# Redesigning a nanobody against a Lachnospiraceae acetyltransferase

The target was a GNAT-family acetyltransferase from Lachnospiraceae, possibly a single domain of it.

Target sequence: MMKAVRVTEEWQRAGVHYVRTQAMCLGFKIPLEGEFSDDTPEDEYILVMDGIYPVSTCRLHYLDEHTGKIERVATLESYRGKHYGQAGIIEAENWMREKGVTKIYINSRKAALGFYEKLGYTADFSQVSGSGEFECVMTEKELA

Starting nanobody, numbered sequentially along the chain: EVQLVESGGGLVQAGGSLRLSCVASGISIRFSSLAWYRQPPGNERDWVATISDRPIRYADSVKGRFTVSRDNAKNTLYLQMNSLEPEDTATYYCWDGDWLIWGQGTLVTVSS

Predicted complex (target, then binder):
């Protein structure tokens, strides 16, 4: 059973760390000290569960009182393409909206752009440097 | 082509200084979580510093000697390295944690 939860307990935060360790540290060979170097006790996360198993997460960052960023989007490899990441993004948007956020940024690789566009994000190609071809792009979404 | 290209490495005497650059192309580093890592000869890659829209973080071994900065207009990440020690000898890599991309590395050699 898929469930997106707002992380408020240490055991949930442990789930966040587990998913990022598996997806980021092992997947991209990033040392743990670096991957978690800028996390703080005040950070907010969404954790997506499959029953008792943590499988996807993202981190909420507030740029100002009306602008947020969803970052560190990570899903275990065997759970990709099964809507777990989407559930996490939707719950993050809900939580940010409750706090007065009206605009959210997410940086997207080209391969994931369709995923974010289906969630209502629009690419900002003015942020792409170089000749007009792109592999990665900032996306943004206005919240109602 | 999406890439990060480091430059500025070289041979320097202990106590000296170097400034490394990491130029991004095909992506914007605006709002990115950017980091420097280094790989000493025969060792694993170690974290050096992280810069984002959060407080800057440094590894204990470089605090007070290294300064990370960025220039979004030039799409470039910098590492100012002062009071260099032989233990700082490594290949230095930049990393963009939002775009999930490594640079190719630049070698810094600190002689005694």
């Amino acid at each position: 059973m898929m469930k997106a939860v707002r992380v408020t307990e240490e055991w949930q935060r442990a789930g966040v760390h587990y998913v990022r360790t598996q997806a980021m540290c092992l997947g991209f060979k990033i040392p743990l000290e670096g991957e978690f170097s800028d996390d703080t006790p005040e950070d907010e996360y969404i954790l997506v569960m499959d029953g008792i198993y943590p499988v996807s997460t993202c981190r909420l960052h507030y740029l100002d009182e009306h602008t947020g960023k969803i970052e560190r989007v990570a899903t275990l490899e065997s759970y990709r393409g099964k809507h777990y990441g989407q559930a996490g993004i939707i719950e993050a948007e809900n939580w940010m909206r409750e706090k007065g956020v009206t605009k959210i940024y997410i940086n997207s690789r080209k391969a994931a752009l369709g995923f974010y566009e289906k969630l209502g994000y629009t690419a900002d190609f003015s942020q792409v440097s170089g000749s007009g071809e792109f592999e990665c792009v900032m996306t943004e979404k206005e919240l109602a | 082509e999406v890439q990060l290209v480091e430059s500025g490495g070289g041979l320097v005497q202990a106590g000296g200084s170097l400034r490394l650059s990491c130029v991004a192309s095909g992506i914007s580093i605006r709002f990115s979580s950017l980091a420097w890592y280094r790989q000493p000869p025969g060792n694993e890659r170690d974290w050096v510093a992280t810069i984002s829209d959060r407080p800057i973080r440094y590894a204990d071994s470089v605090k007070g000697r290294f300064t990370v900065s960025r220039d979004n207009a030039k799409n470039t990440l910098y590492l100012q390295m002062n009071s260099l020690e032989p233990e700082d000898t490594a290949t230095y890599y930049c990393w963009d944690g939002d775009w999930l991309i490594w640079g190719q590395g630049t070698l810094v050699t600190v002689s005694s």

Every structure and binding outcome described here was computed, and none was measured.

## Round 1: Trp99 to Tyr

Trp99, in the binder's CDR3, lay against the target's strand residues Asn107, Ser108, Arg109, Cys136 and Val137, with a backbone hydrogen bond to Arg109. With Tyr in its place, the interface was predicted to be more stable, and this design became the incumbent.

Tyr99 kept the backbone bond and most of the packing, and added hydrogen bonds to the target's Asn107 and the backbone of Met138. A smaller ring with a hydroxyl probably suited this partly polar surface, although contacts also shifted in CDR1 and CDR2.

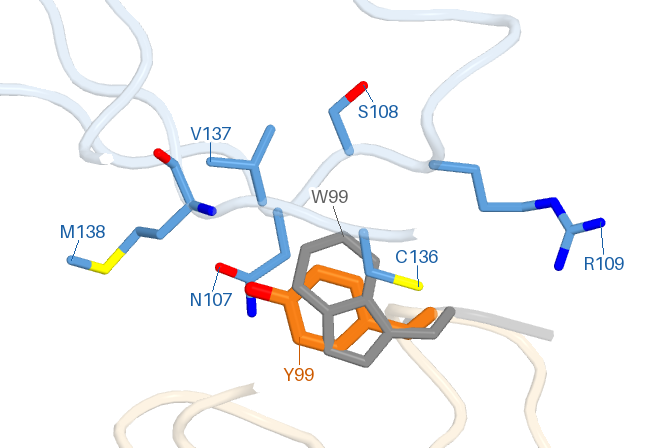
Trp99 to Tyr beside target residues Asn107 to Arg109 and Cys136 to Met138, with the old side chain gray, the new one orange and the target blue. Only one of the repeated predictions is pictured each time, with dashes for its possible hydrogen bonds; a bond that most other predictions lack is treated as absent in the text.

## Round 2: Gly97 to Leu and Tyr99 to Met

In CDR3, Gly97 only grazed the target's Arg72, while Tyr99 made the contacts just described. Changing them to Leu and Met impaired predicted binding, so the incumbent stayed.

Leu97 reached Arg72, but the binder's Ser33 lost its hydrogen bond to that residue. Met99 touched only the target's Glu135 and Cys136, with none of tyrosine's hydrogen bonds. Losing the ring was a plausible cost, though the two substitutions could not be separated.

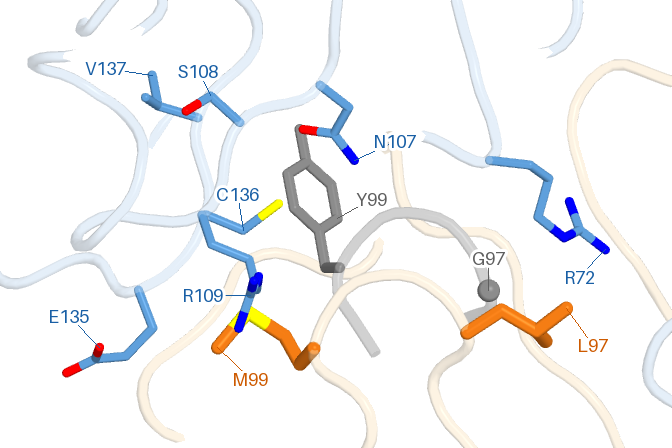
Gly97 to Leu and Tyr99 to Met, with target residues including Arg72, Asn107, Glu135 and Cys136.

## Round 3: Phe31 to Ile and Arg54 to Gln

Phe31, in CDR1, rested on the target's Leu63, Tyr105 and Met138, its backbone bonded to Lys69. Arg54, in CDR2, formed salt bridges with the target's Asp43 and Glu71, bonded to the Asp38 backbone, and lay against His61 and the like-charged Arg59. Carrying Ile31 and Gln54, the binder was expected to bind less well than the incumbent, and the pair was dropped.

The nanobody adopted a different pose. Ile31 kept phenylalanine's partners, whereas Gln54 made only a backbone hydrogen bond with the target's Tyr62. The contacts changed most at position 54, but either substitution could have caused the move.

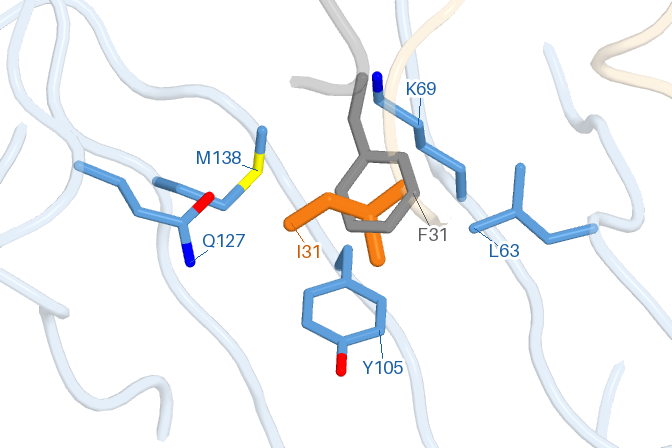
Phe31 to Ile, with target residues including Leu63, Lys69, Tyr105 and Met138.

## Round 4: Tyr99 to Thr

The binder's Tyr99, bridging the target strands that carry Asn107 and Cys136, was replaced by Thr. Predicted binding moved downward, and Tyr was retained.

Thr99 still touched both residues, but lost the target's Ser108 and Val137 and made no hydrogen bonds. A hydroxyl on such a short side chain apparently could not stand in for one at the end of a ring.

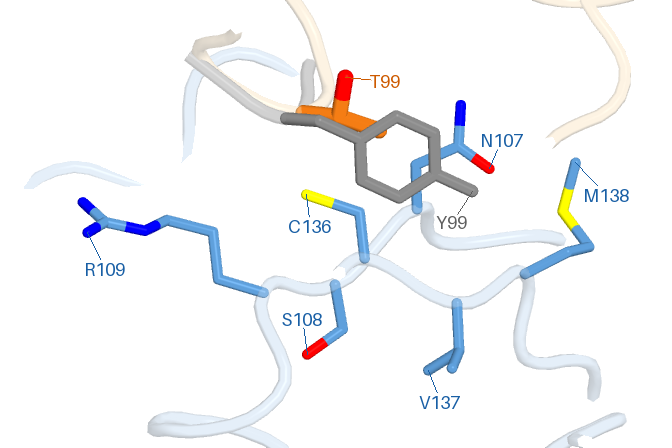
Tyr99 to Thr, with target residues Asn107 to Arg109 and Cys136 to Met138.

## Round 5: Arg54 to Ser

The binder's Arg54, with its salt bridges to the target's Asp43 and Glu71, was shortened to Ser. The modelled interface was about as stable as before, and the incumbent kept its arginine.

Ser54 lost the salt bridges but held on to the target's Asp38 and its backbone. The binder's Ser33 and Ser52 gained hydrogen bonds to Asp38, and its Asp53 gained one to His61. These bonds, with relief from the repulsion of the target's Arg59, may have offset the loss.

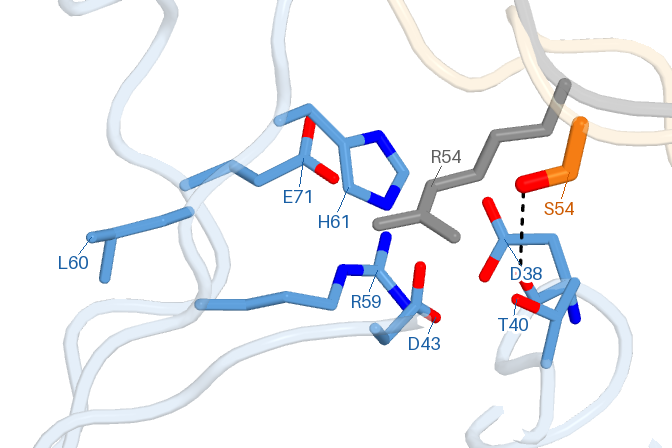
Arg54 to Ser, with target residues including Asp38, Asp43, Arg59, His61 and Glu71.

## Round 6: Phe31 to Tyr

The binder's Phe31, on the target's Leu63, Tyr105 and Met138, was given a hydroxyl by substitution with Tyr. This had no net effect on predicted binding and was not carried forward.

Tyr31 kept Leu63, Met138 and the backbone bond to the target's Lys69, but no longer touched Tyr105. Its hydroxyl found no partner, so this largely hydrophobic patch seemed to tolerate the group without rewarding it.

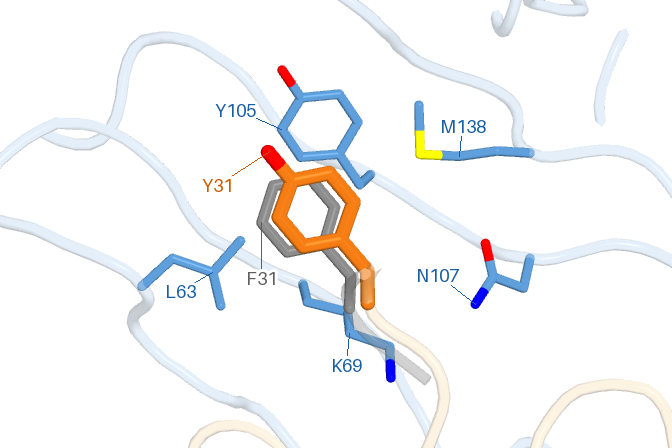
Phe31 to Tyr, with target residues including Leu63, Lys69, Tyr105 and Met138.

## Round 7: Gly26 to Leu and Ile27 to Leu

In CDR1, Gly26 brushed the target's Val128 and Ser129, and Ile27 leaned on Cys136. With Leu at both positions, the binder was predicted to bind better and became the incumbent.

Leu27 stayed on Cys136, while Leu26 made only glancing contact with the target's Glu135 and Cys136. These contacts did little to explain the gain. Replacing glycine may have restrained the loop, but neither substitution was tested alone.

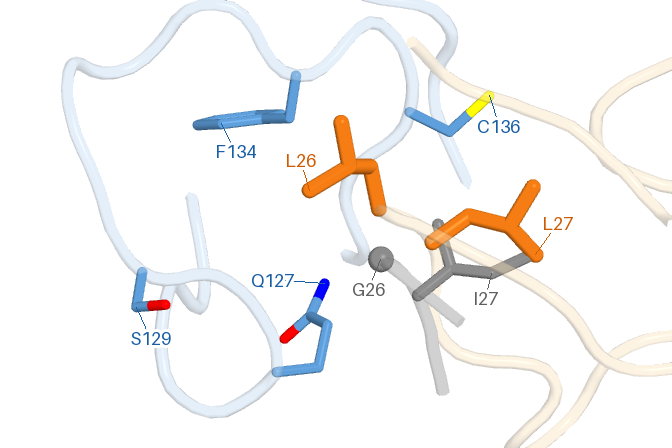
Gly26 to Leu and Ile27 to Leu, with target residues Gln127, Ser129, Phe134 and Cys136.

## Round 8: Tyr99 to Trp

The binder's Tyr99, still hydrogen-bonded to the target's Asn107 and Met138 backbone, was returned to Trp. The predicted direction for binding was downward, and the incumbent stood.

Trp99 made only a backbone bond to the target's Arg109 and a contact with Cys136. The larger ring seemed to fit less well, in agreement with round 1 despite the altered CDR1.

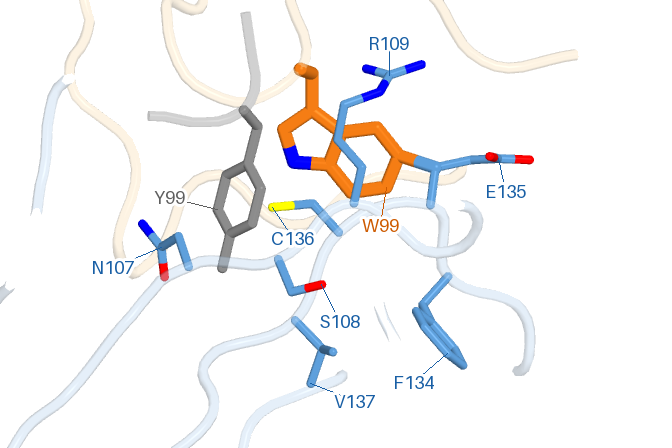
Tyr99 to Trp, with target residues including Asn107, Arg109, Cys136 and Val137.

## Round 9: Phe31 to Leu and Asp53 to Gln

The binder's Phe31 sat among the target's Leu63, Lys69, Tyr105 and Met138, and Asp53, in CDR2, touched His61 and Leu63. After substitution with Leu and Gln, the modelled interface was more stable, and both passed into the new incumbent.

Leu31 preserved all of phenylalanine's partners, and Gln53 stayed on Leu63 while forming a backbone hydrogen bond to His61. In CDR1, Leu26 reached the target's Gly132, and Ser32 and the Arg30 backbone bonded to the target's Asn107, which Tyr99 ceased to hydrogen-bond. A smaller residue at 31 may have let the loop settle, or removing a negative charge near an acidic surface may have helped.

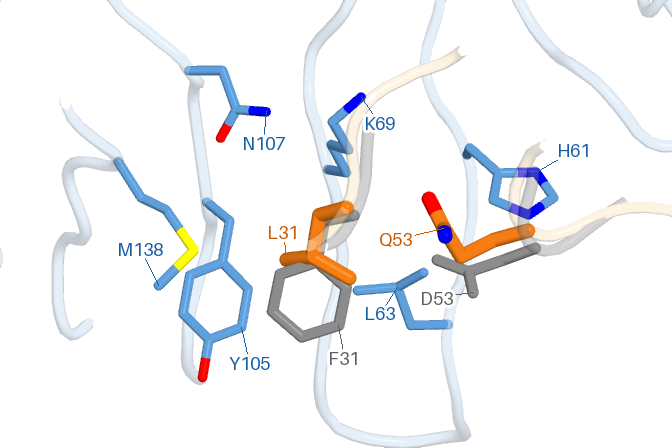
Phe31 to Leu and Asp53 to Gln, with target residues including His61, Leu63, Tyr105 and Met138.

## Round 10: Arg30 to Gln and Thr50 to Ile

Besides its backbone bond to Asn107, the binder's Arg30 lay along the target's Gln127 and Met138. Thr50, in CDR2, hydrogen-bonded to the target's Ser37 and touched Asp38. Changing them to Gln and Ile severely impaired predicted binding, and both were discarded.

The variant could not be placed reliably on the target, so its contacts were unreadable. Ile cannot make threonine's side-chain hydrogen bond and Gln is shorter than Arg, but this round could not apportion the damage.

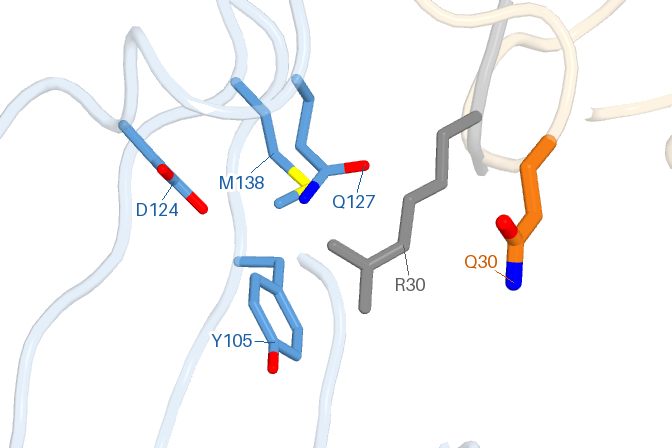
Arg30 to Gln, with the variant laid onto the earlier design's pose beside target residues Tyr105, Asp124, Gln127 and Met138.

## Round 11: Ser32 to Lys and Leu100 to Phe

Ser32, in CDR1, hydrogen-bonded to the target's Asn107, and Leu100, in CDR3, met the helical residues Met24 and Phe28. Carrying Lys32 and Phe100, the binder was expected to bind far worse than the incumbent, which stayed.

Lys32 left Asn107 for the target's His61 and a salt bridge with Asp43, coming close to the positive Arg59. Phe100 added the target's Phe134 to leucine's partners. Meanwhile the binder's Leu26, Arg30 and Leu31 all lost contacts, suggesting that added bulk at one or both positions had unseated CDR1.

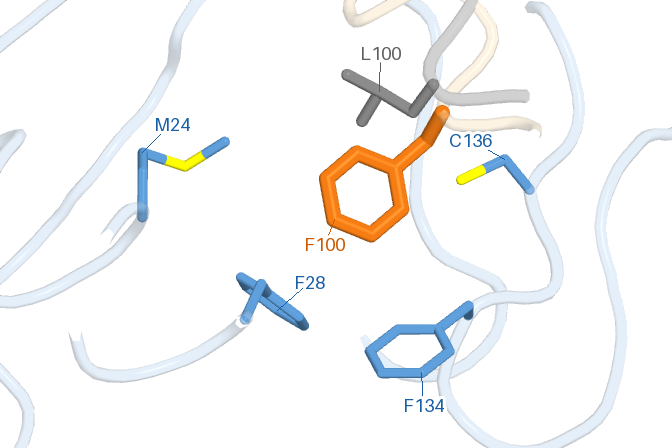
Leu100 to Phe, with the old binder laid onto the new pose beside target residues Met24, Phe28, Phe134 and Cys136.

## Round 12: Arg54 to Leu and Tyr99 to Phe

The binder's Arg54 now formed salt bridges with the target's Asp38, Asp43 and Glu71, and Tyr99 covered Asn107, Ser108, Cys136 and Val137. With Leu and Phe at these positions, predicted binding fell steeply, and neither was kept.

The pose changed, taking Leu54 to the target's Tyr62, Leu63 and Asp64, and Phe99 to Ser129, Gly130 and Cys136. As in round 3, position 54 had left Asp38, a contact that the tolerated serine had preserved. That contact may matter more than the charge, though the missing hydroxyl at 99 could also have contributed.

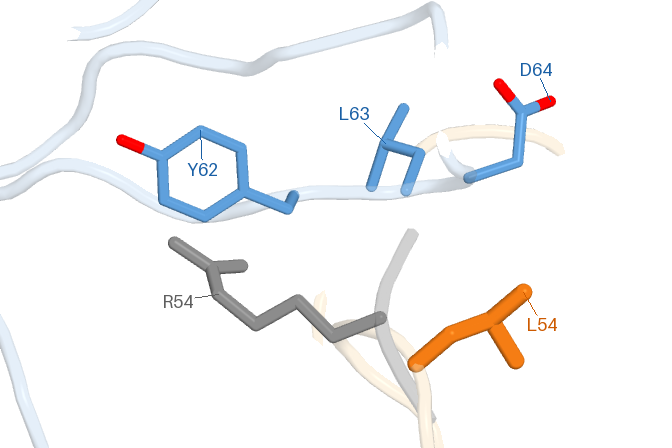
Arg54 to Leu, with the old binder laid onto the new pose beside target residues Tyr62, Leu63 and Asp64.

## Round 13: Ser28 to Thr and Leu100 to Trp

Ser28, in CDR1, touched the target's Gln127, and the binder's Leu100 rested on Met24 and Phe28. With Thr and Trp substituted, the modelled interface was far less stable, and the incumbent was unchanged.

In a different pose, Thr28 scarcely reached Gln127. Trp100 left the target's Phe28, touched Met24, Ile30, Gly34 and Phe134, and hydrogen-bonded to Glu35. The indole may have been too large for leucine's site, echoing round 11, although both aromatic residues came with a second substitution.

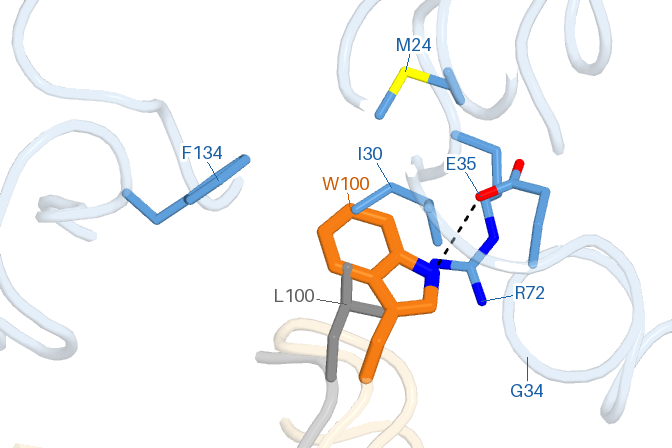
Leu100 to Trp, with the old binder laid onto the new pose beside target residues including Met24, Ile30, Glu35 and Phe134.

## Round 14: Thr50 to Ile

The binder's Thr50, hydrogen-bonded to the target's Ser37 and touching Asp38, was changed to Ile, this time alone. A large impairment of predicted binding followed, and Thr stayed.

Ile50 still touched Asp38 but lost the bond to Ser37. The binder's Ser33 also lost its bond to Asp38, and Leu26 and Leu31 lost contacts farther away. Putting hydrocarbon in place of a hydroxyl probably disturbed this polar network. The substitution could have accounted for much of round 10, leaving the effect of Gln30 unknown.

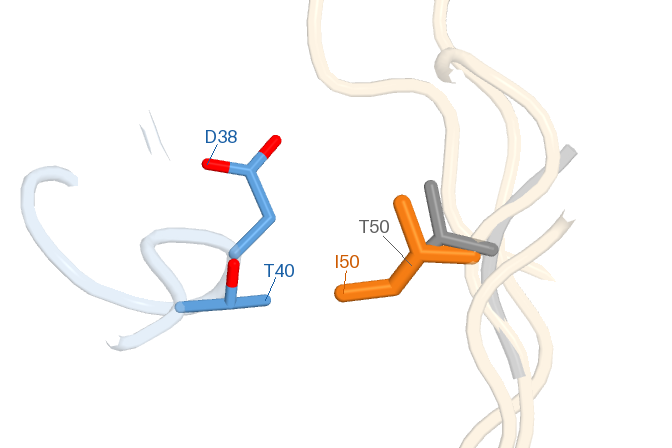
Thr50 to Ile, with the old binder laid onto the new pose beside target residues Asp38 and Thr40.

## Round 15: Arg57 to Phe

Arg57, in CDR2, lay against the target's Ser37 and hydrogen-bonded to its backbone. Carrying Phe there, the binder was predicted to bind far worse than the incumbent, and the substitution was dropped.

No trustworthy placement emerged, so any explanation was tentative. Phenylalanine offers neither a side-chain hydrogen-bond donor nor a positive charge to this acidic loop.

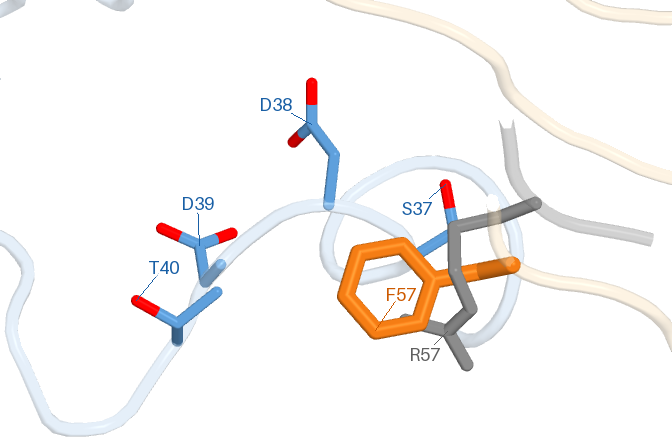
Arg57 to Phe, with target residues Ser37, Asp38, Asp39 and Thr40.

## The final design

The best design was the incumbent from round 9, carrying Gly26 to Leu, Ile27 to Leu, Phe31 to Leu, Asp53 to Gln and Trp99 to Tyr. It was predicted to bind far better than the starting nanobody, with a confidently modelled interface.

Final sequence: EVQLVESGGGLVQAGGSLRLSCVASLLSIRLSSLAWYRQPPGNERDWVATISQRPIRYADSVKGRFTVSRDNAKNTLYLQMNSLEPEDTATYYCWDGDYLIWGQGTLVTVSS

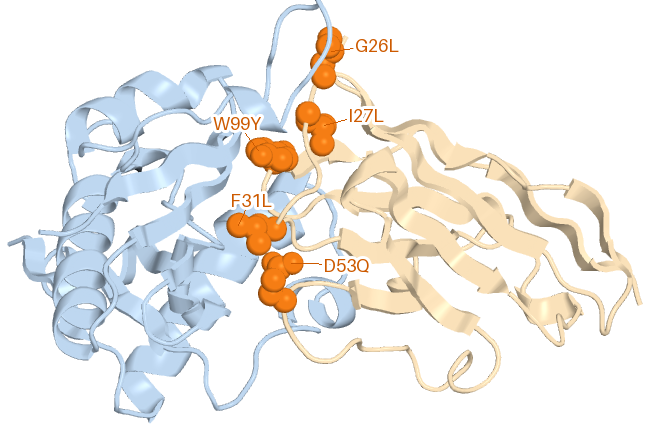
The whole final complex, with the target pale blue, the binder pale orange and the side chains that differ from the start as orange spheres.

## What the predictions favor against this target

The target's Ser37 and Asp38 loop called for hydrogen-bonding partners, supplied by the binder's Ser33, Thr50, Ser52, Arg54 and Arg57. Single hydrophobic substitutions at 50 and 57 each carried a large predicted cost. Position 54 accepted Arg or Ser, both of which held Asp38, whereas designs with Gln or Leu changed pose.

On the target's strands, the predictions favored Tyr at binder position 99 over Trp or Thr, and designs with Met or Phe also fared worse. The target's Leu63, Tyr105 and Met138 suited a largely hydrophobic residue at 31, with no evident need for a ring. Leu31 with Gln53, and Leu26 with Leu27, were supported only as pairs. The binder's Arg30, Ser32 and Asp98 bonded to the target's Asn107, and Asp98 also paired with Lys69.

The target's Met24, Phe28 and Ile30 met the binder's Trp95, Leu100 and Trp102, while framework residues Tyr37 and Trp47 covered the adjoining surface around the target's Gly34. Of these binder positions only 100 was varied, always alongside another substitution, and the designs with Leu fared best. Overall, the predictions favored keeping the CDR2 hydrogen bonds and avoiding extra bulk at 32 and 100, even where a larger side chain made new contacts.